# Fitting a nanobody to a Bacillota endonuclease domain

A protein surface that mixes oily and acidic side chains poses two problems at once. A binder has to cover the hydrophobic groups while leaving the charged ones with water or a hydrogen-bonding partner. The site considered here, on an endonuclease domain-containing protein from Bacillota, is such a surface, and the binder is a nanobody (VHH).

Target sequence: MTGKHNKELTPIARRLRKDMTKEERHLWYDFLRGYPIRFLRQKVVGKYVVDFYCAAANLVVELDGSQHFEDAGRVCDAARTKFLQKYGLRVLRFANNDVMKNFEGVCTAIDKAVQEGMELLP

Starting nanobody: QLQLVESGGGLVQAGGSMRLSCAASGSFSTSTMGWHRQAPGKQRELVAAIVLSTTTMDDSVKGRFTISRDNTKNTVYLQMNSLKVEDTAVYYCARSDIYNISRFTYWGQGTQVTVSS

Co-folded model of the target and the binder:
């Protein structure tokens, strides 16, 4: 059990991924943590760390924190989405502004996506 | 001011059915509602809850109990079928301030359900 493995588990990038934004904290603590269907935070899927993951519904939920994400983020997000879809995962994305200004709408959309995802699984 | 008023409890024979109702004031359609019960000498336990459109049930009541709500009447229901003596308890309606079943902030006064053999 070498320090090499521990060094890989505590890199600066991993620590930064675990520092949730206020929008991620709002979604987690006010909805997903106590939602009847289990979500995980900061789940590793292949080469990506996804914000929130629901295994029961094959669902990934991600928040985008930049008003500039539309152009540059869309290119990176498209490749990321294609990769996750090869794993059989549905990806649902929300702007941070929606989380803060339309939280009920975000929760309702996620709830619907979970129900739809569970209905598709055997 | 939020108020929760339970009704529908009483005495029922084992194997029977009973429906509990909980009328809530205020906005209701997206809130988390739940039913808890407390048998004598035991801790209060969650029986069923609804978050948006998603329900959860304690394993001891799955297949026998159903939770539902009618947003036009601001009312949540607990339909209890195939009742057992061990279902005897005070049943409480509860509401959470958030979309979360791990914390309920508002509680009704409770309604007694007694199942006789």
């Amino acid at each position: 059990m070498t320090g090499k493995h521990n060094k890989e588990l505590t890199p600066i990038a991993r620590r930064l991924r675990k520092d949730m934004t206020k929008e991620e904290r709002h979604l987690w603590y006010d909805f997903l943590r106590g939602y009847p269907i289990r979500f995980l935070r900061q789940k590793v899927v292949g080469k990506y760390v996804v914000d929130f993951y629901c295994a029961a519904a094959n669902l990934v939920v991600e928040l985008d924190g930049s008003q500039h994400f539309e152009d540059a983020g869309r290119v990176c997000d498209a490749a990321r989405t294609k990769f996750l879809q090869k794993y059989g995962l549905r990806v649902l994305r929300f702007a941070n502004n929606d989380v803060m200004k339309n939280f009920e709408g975000v929760c309702t959309a996620i709830d619907k996506a979970v129900q739809e995802g569970m209905e598709l699984l055997p | 001011q939020l108020q929760l008023v339970e009704s529908g409890g009483g005495l029922v024979q084992a194997g029977g059915s009973m429906r509990l109702s909980c009328a809530a004031s205020g906005s209701f359609s997206t809130s988390t509602m739940g039913w808890h019960r407390q048998a004598p000498g035991k801790q209060r336990e969650l029986v069923a809850a609804i978050v948006l459109s998603t329900t959860t049930m304690d394993d001891s009541v799955k297949g026998r109990f159903t939770i539902s709500r009618d947003n036009t009447k601001n009312t949540v229901y607990l339909q209890m079928n195939s009742l057992k003596v061990e279902d005897t308890a005070v049943y409480y309606c509860a509401r959470s301030d958030i979309y979360n079943i791990s914390r309920f902030t508002y509680w009704g006064q409770g309604t007694q359900v007694t199942v006789s053999s």

All structures and binding outcomes here are computational estimates, and none has been measured. Residues are numbered sequentially along each chain, without an antibody numbering scheme.

Of the nanobody's three binding loops, CDR1 starts beside target E104, CDR2 lies against target Y35, P36 and D111, and CDR3 follows the target from Y29 to G34. Each round edits the working design, the highest-ranking nanobody so far, and is compared with it.

## The CDR3 contact and the end of CDR1

Q: What does Y99T, in CDR3, do in round 1?

A: Predicted binding is far weaker. Y99 rests against target F31, F103, E104 and C107, and its backbone hydrogen-bonds to that of target D30. With threonine, the nanobody cannot be placed reliably, probably because so short a side chain cannot cover this largely hydrophobic patch. Y99 stays.

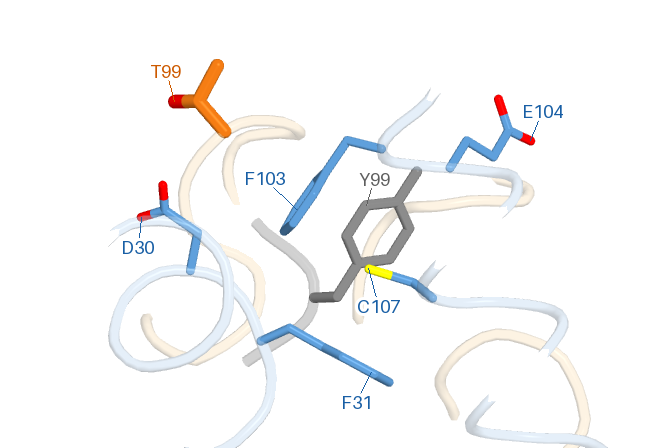
Y99T is overlaid on the earlier pose, with the old side chain in gray, the new one in orange, and target D30, F31, F103, E104 and C107 in blue. Only one of the repeated predictions is pictured each time, with dashes for its possible hydrogen bonds; the text goes by what most predictions agree on, which may be fewer bonds.

Q: How does M33W, in CDR1, fare in round 2?

A: It ranks higher and joins the working design. Neither methionine nor tryptophan makes a lasting contact with the target, but binder N100 gains a hydrogen bond to the backbone of target F31. The larger ring may act indirectly, supporting CDR3 from within the nanobody.

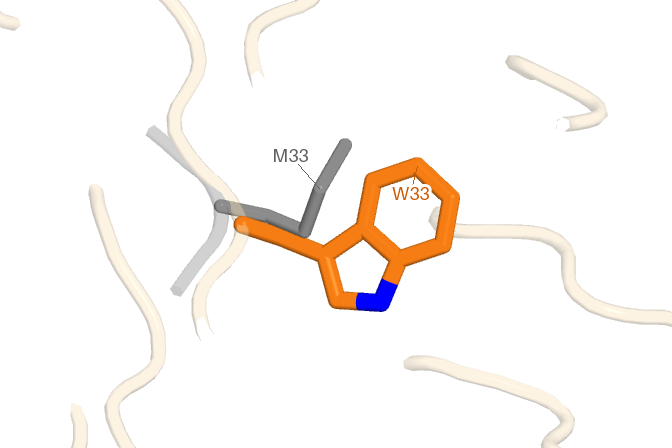
M33W is shown with no target residue close enough to draw.

Q: Round 3 tries I98H in CDR3. What follows?

A: The predicted effect is negative, so I98 remains. Isoleucine leans on target D30, whereas histidine finds no steady partner. Binder Y99 and N100 also lose their hydrogen bonds to the target backbone at Y29, D30 and F31, suggesting that the ring shifts this stretch of the loop.

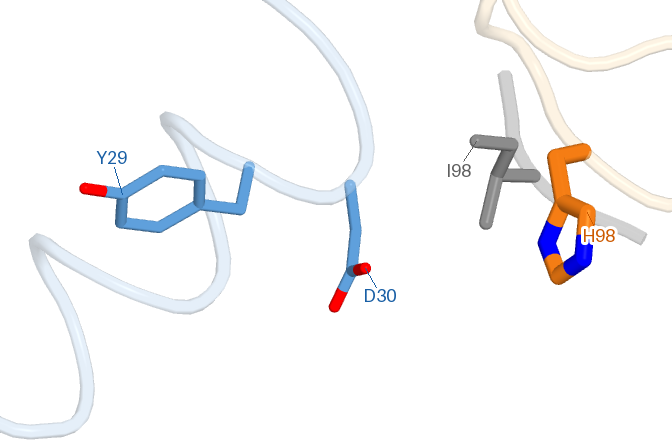
I98H appears beside target Y29 and D30.

## CDR2 and CDR3 around target F31

Q: What happens when round 4 combines L52R and T56M in CDR2?

A: The pair ranks far lower and is dropped. Beforehand, L52 sits against target F31, C107 and D111, while T56 only grazes target P36. The variant has no dependable pose, and this round alone cannot separate the two edits.

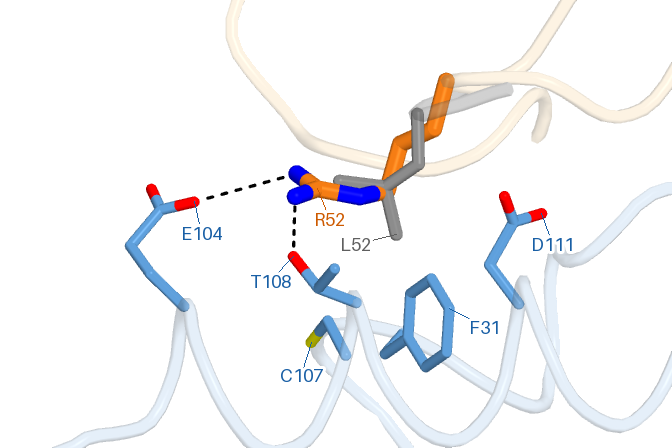
L52R is shown with target F31, E104, C107, T108 and D111.

Q: Where does Y99R rank in round 5?

A: Lower, and tyrosine is retained. Arginine still touches target F31, E104 and C107, and forms a salt bridge with E104. However, the contact with target F103 and the backbone bond to target D30 disappear, as does binder I98's contact with D30. The charge pair apparently cannot make up for the aromatic ring's fit.

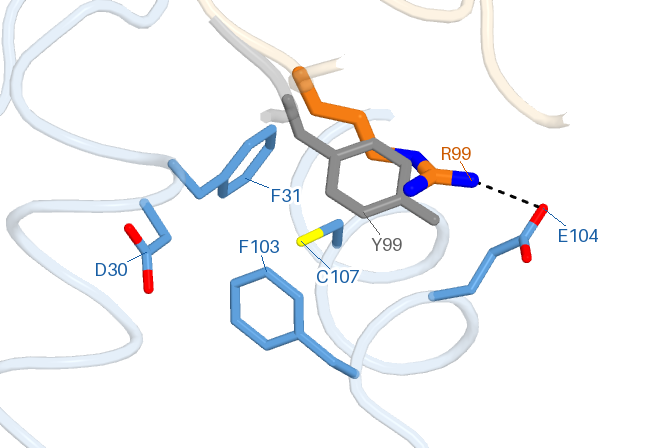
Y99R appears among target D30, F31, F103, E104 and C107.

Q: What comes of N100S, in CDR3, in round 6?

A: Predicted binding is much weaker, so N100 stays. Asparagine hydrogen-bonds to the backbone of target Y29 and F31 and lies against F31 and G34. The serine variant yields no convincing complex. A shorter side chain with a single hydroxyl probably cannot span the same backbone groups.

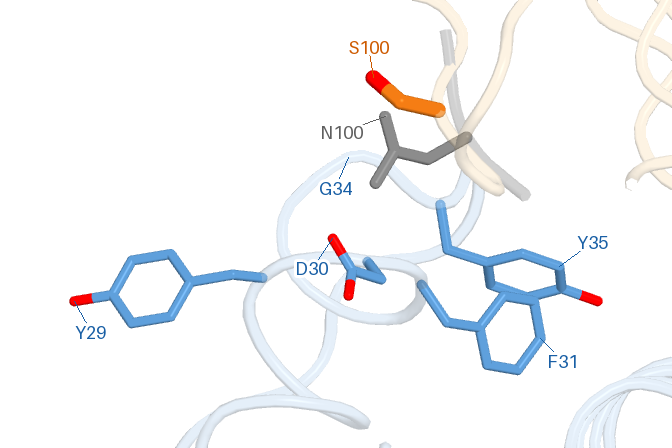
N100S is laid onto the earlier pose near target Y29, D30, F31, G34 and Y35.

Q: Round 7 makes L52R alone. How does it compare?

A: It ranks far lower and is discarded. Leucine's contacts with target F31, C107 and D111 again give way to an uncertain pose, so this edit is damaging even without T56M. Despite the acids nearby, a long, charged side chain seems poorly suited to the surface that leucine covers.

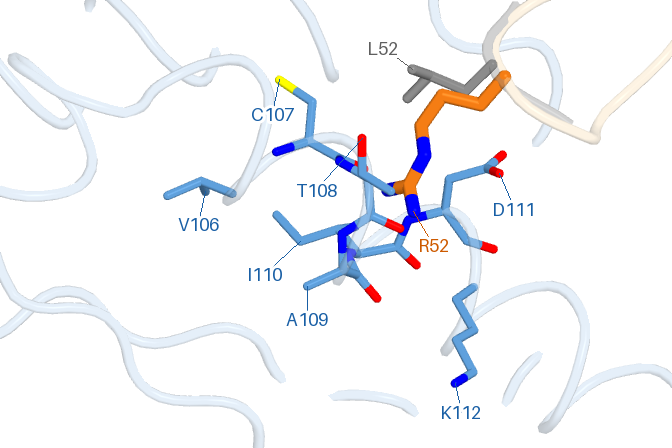
L52R is superimposed on the earlier pose beside target V106 through K112.

Q: What is the effect of V51F, in CDR2, in round 8?

A: The predicted effect is strongly negative, and valine is kept. V51 nestles against target Y35 and P36, but with phenylalanine no binding arrangement is predicted with confidence. Both residues are hydrophobic, which points to the ring's bulk as the likely problem.

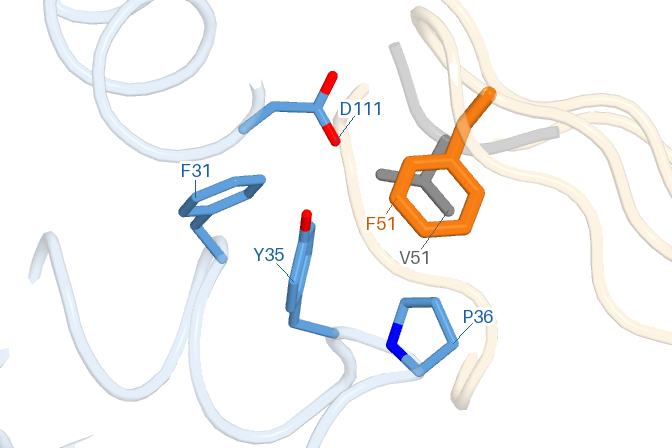
V51F is drawn with target F31, Y35, P36 and D111.

## Beside target D30, E104 and D111

Q: Round 9 pairs S29D in CDR1 with I98T in CDR3. What is the result?

A: Predicted binding is far weaker, and neither edit is carried forward. Binder S29 has no regular target contact, whereas aspartate puts a negative charge near target E104. T98 touches target D30 as isoleucine does. Binder R103 gains a salt bridge to that same D30, but N100 loses its hydrogen bond and packing with target F31. Charge repulsion is a plausible cause, though the round does not isolate it.

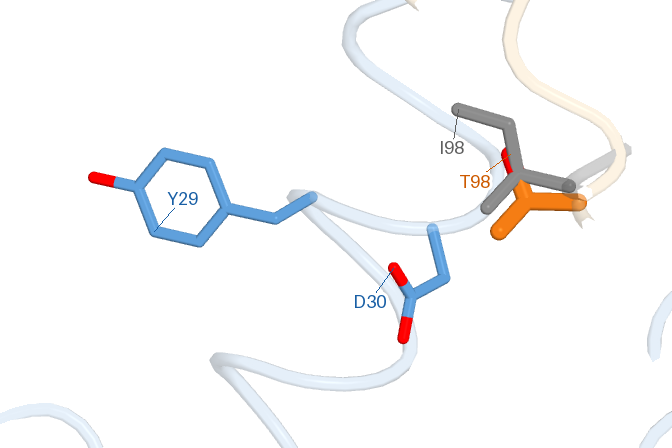
I98T is shown next to target Y29 and D30.

Q: How does L52T do in round 10?

A: It ranks lower, leaving L52 in place. Threonine keeps the contact with target D111 and picks up target T108, but loses target F31 and C107. The smaller, more polar residue seems to leave the hydrophobic part of the site uncovered.

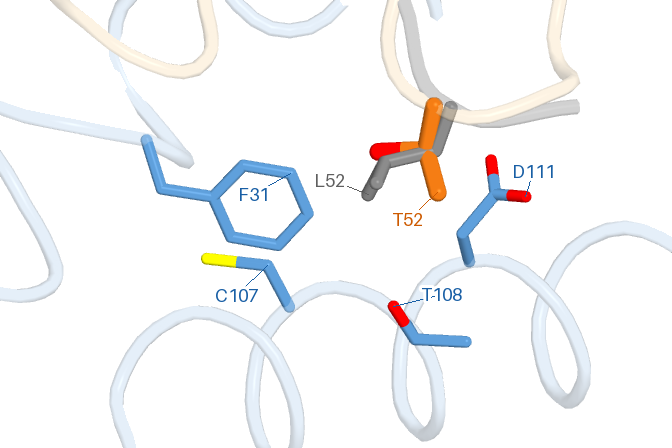
L52T appears with target F31, C107, T108 and D111.

Q: And L52Y, in round 11?

A: Predicted binding is weaker, so leucine stays again. Tyrosine keeps leucine's partners and also reaches target E104. Yet binder I98 and Y99 lose their contacts with target D30, and N100 loses its bond to target Y29. Extra bulk in CDR2 may be nudging CDR3 out of position.

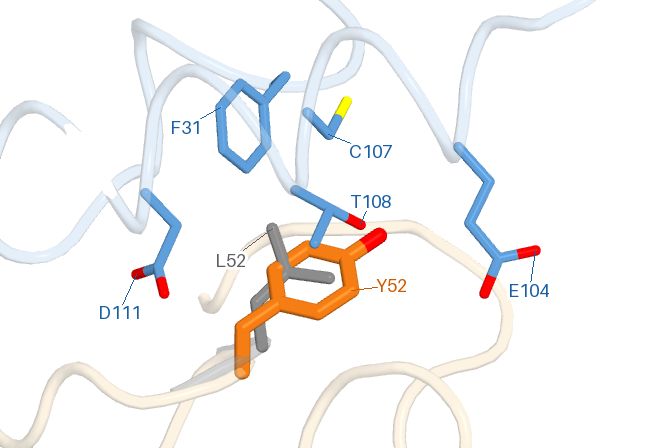
L52Y is drawn among target F31, E104, C107, T108 and D111.

Q: What do S29I in CDR1 and S53M in CDR2 do together in round 12?

A: Their predicted effect is positive, and both enter the working design. Binder position 29 has no consistent target contact before or after. M53 gives up serine's side-chain hydrogen bond to target D111, keeps the backbone one, and reaches target P122. That added packing could help, but neither edit can be credited separately.

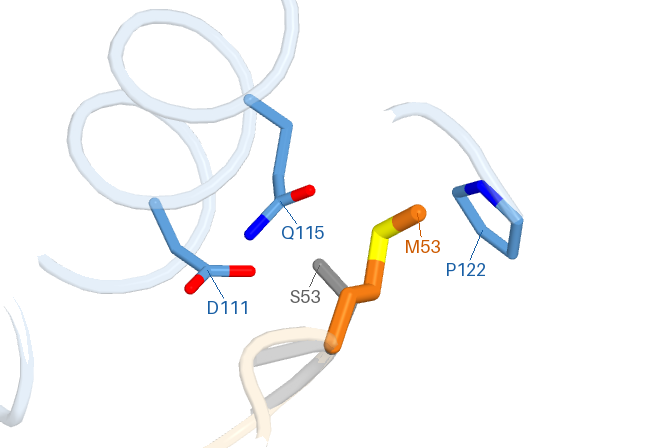
S53M is shown with target D111, Q115 and P122.

Q: Round 13 makes I98T by itself. Where does it rank?

A: Higher, and T98 is carried forward. Threonine, branched like isoleucine but smaller and polar, still rests on target D30 and may suit that acidic neighbour better. Binder L52 gains contact with target T108, N100 with target D30, and I101 with target P36. In exchange, binder T54 leaves target I37, and N100 loses its bond and packing with target F31. This points to S29D as the liability in round 9, although the working design has changed in between.

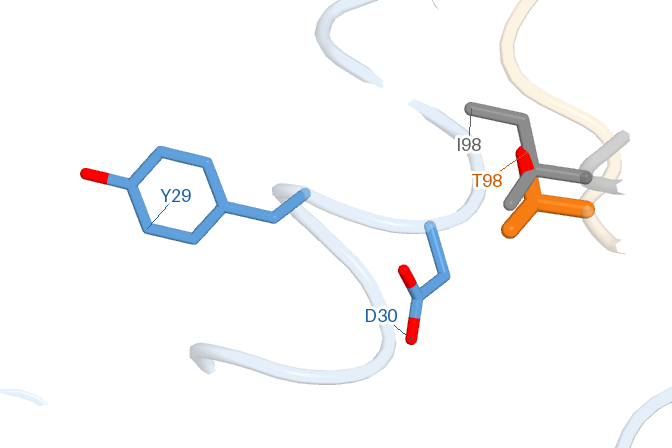
I98T is drawn alongside target Y29 and D30.

## The target's F103 patch and P36 loop

Q: How do T56S in CDR2 and Y99W in CDR3 fare in round 14?

A: Predicted binding is much weaker, and both are dropped. Serine preserves the contact with target P36. Tryptophan covers the same residues as tyrosine but lacks the backbone bond to target D30, and binder T98 and N100 also lose touch with D30. Binder L52 leaves target T108, while T54 regains target I37. The larger ring may displace CDR3, though T56S could contribute to the drop.

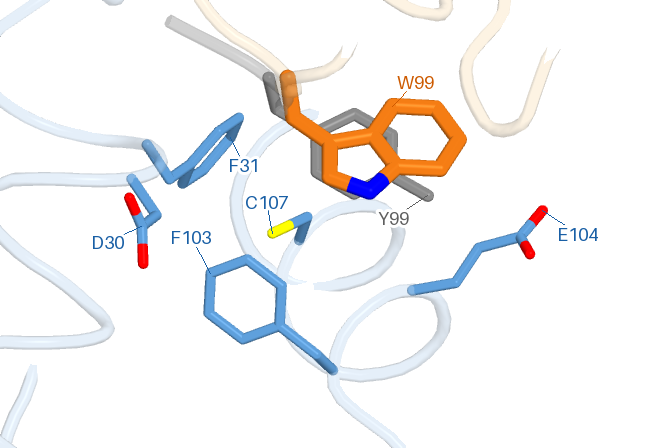
Y99W appears with target D30, F31, F103, E104 and C107.

Q: What about T98R with Y99K in round 15?

A: The variant ranks far lower and is set aside. T98 and Y99 normally engage target D30 and the patch around target F31 and F103, but their basic replacements give no trustworthy pose. Losing tyrosine is a likely cause, given rounds 1 and 5, while T98R's share is unknown.

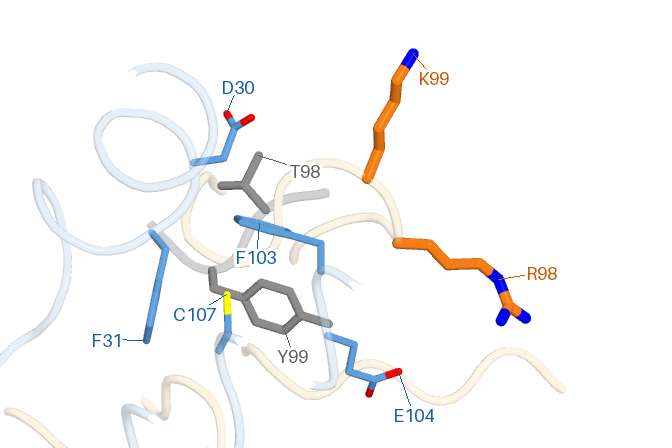
T98R and Y99K are overlaid on the earlier pose near target D30, F31, F103, E104 and C107.

Q: Round 16 introduces V51I in CDR2. What is its effect?

A: The predicted effect is negative, so V51 remains. Isoleucine adds target F31 to valine's contacts with Y35 and P36, while binder N100 loses contact with target D30. Even one extra carbon may crowd the space between the loops.

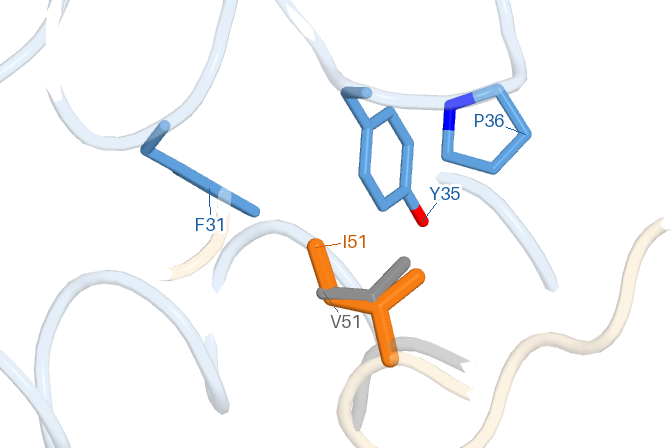
V51I is shown against target F31, Y35 and P36.

Q: How does V51G compare in round 17?

A: It ranks far lower, and valine stays. Glycine has no side chain to set against target Y35 and P36, and the nanobody's placement becomes uncertain. Lost packing and a more flexible backbone could both matter.

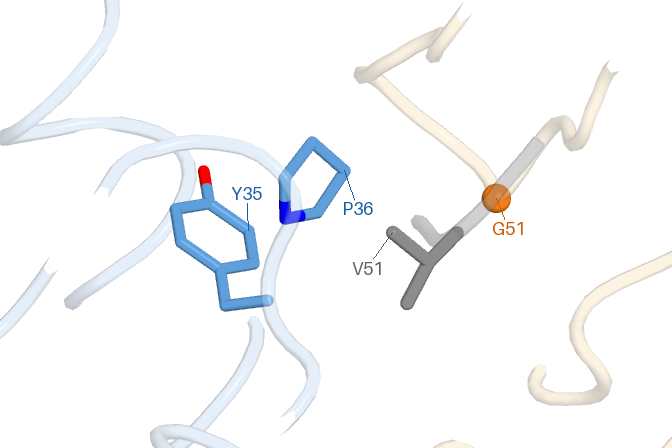
V51G is laid onto the earlier pose beside target Y35 and P36.

## The interface as a whole

The best design overall is the one from round 13. It carries S29I, M33W, S53M and I98T, ranks far higher than the start, and has a confidently predicted interface.

Final nanobody: QLQLVESGGGLVQAGGSMRLSCAASGSFITSTWGWHRQAPGKQRELVAAIVLMTTTMDDSVKGRFTISRDNTKNTVYLQMNSLKVEDTAVYYCARSDTYNISRFTYWGQGTQVTVSS

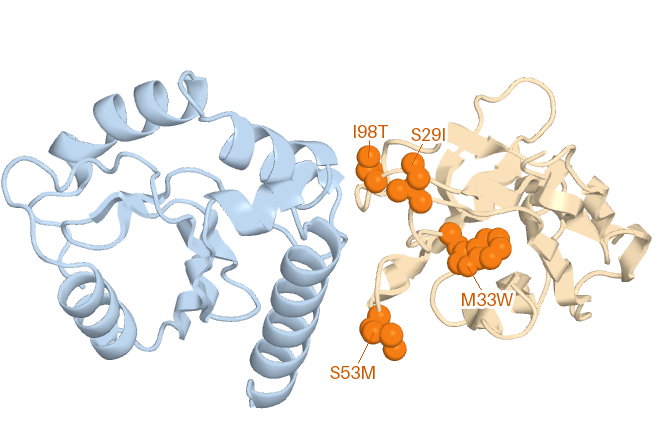
The final complex is shown with the target in pale blue, the binder in pale orange, and the side chains that differ from the start as orange spheres.

The predictions favor a closely fitted hydrophobic core: valine at binder position 51 against target Y35 and P36, leucine at 52 against target F31 and C107, and tyrosine at 99 across target F31, F103, E104 and C107. Every variant tried at these positions ranks lower, whether the new residue is larger or smaller.

Around that core, they favor compact polar residues. Asparagine at binder position 100 bonds to the backbone of target Y29, and threonine at 98 rests on target D30. The modelled interface also includes hydrogen bonds from binder T54 to target Y35, D111 and Q115, and a salt bridge from binder R103 to target D30. The backbones of binder M53, Y99 and I101 bond to target D111, D30 and G34, respectively. Tryptophan at binder position 33 is favored without steady target contact, and I29 and M53 are favored as a pair.

The predictions argue against putting positive charges at binder position 52 or 99 merely because the target is acidic, and probably against a negative charge at 29, near target E104. They also disfavor histidine at 98, serine at 100, and extra bulk in the core that costs CDR3 its contacts with target Y29 and D30.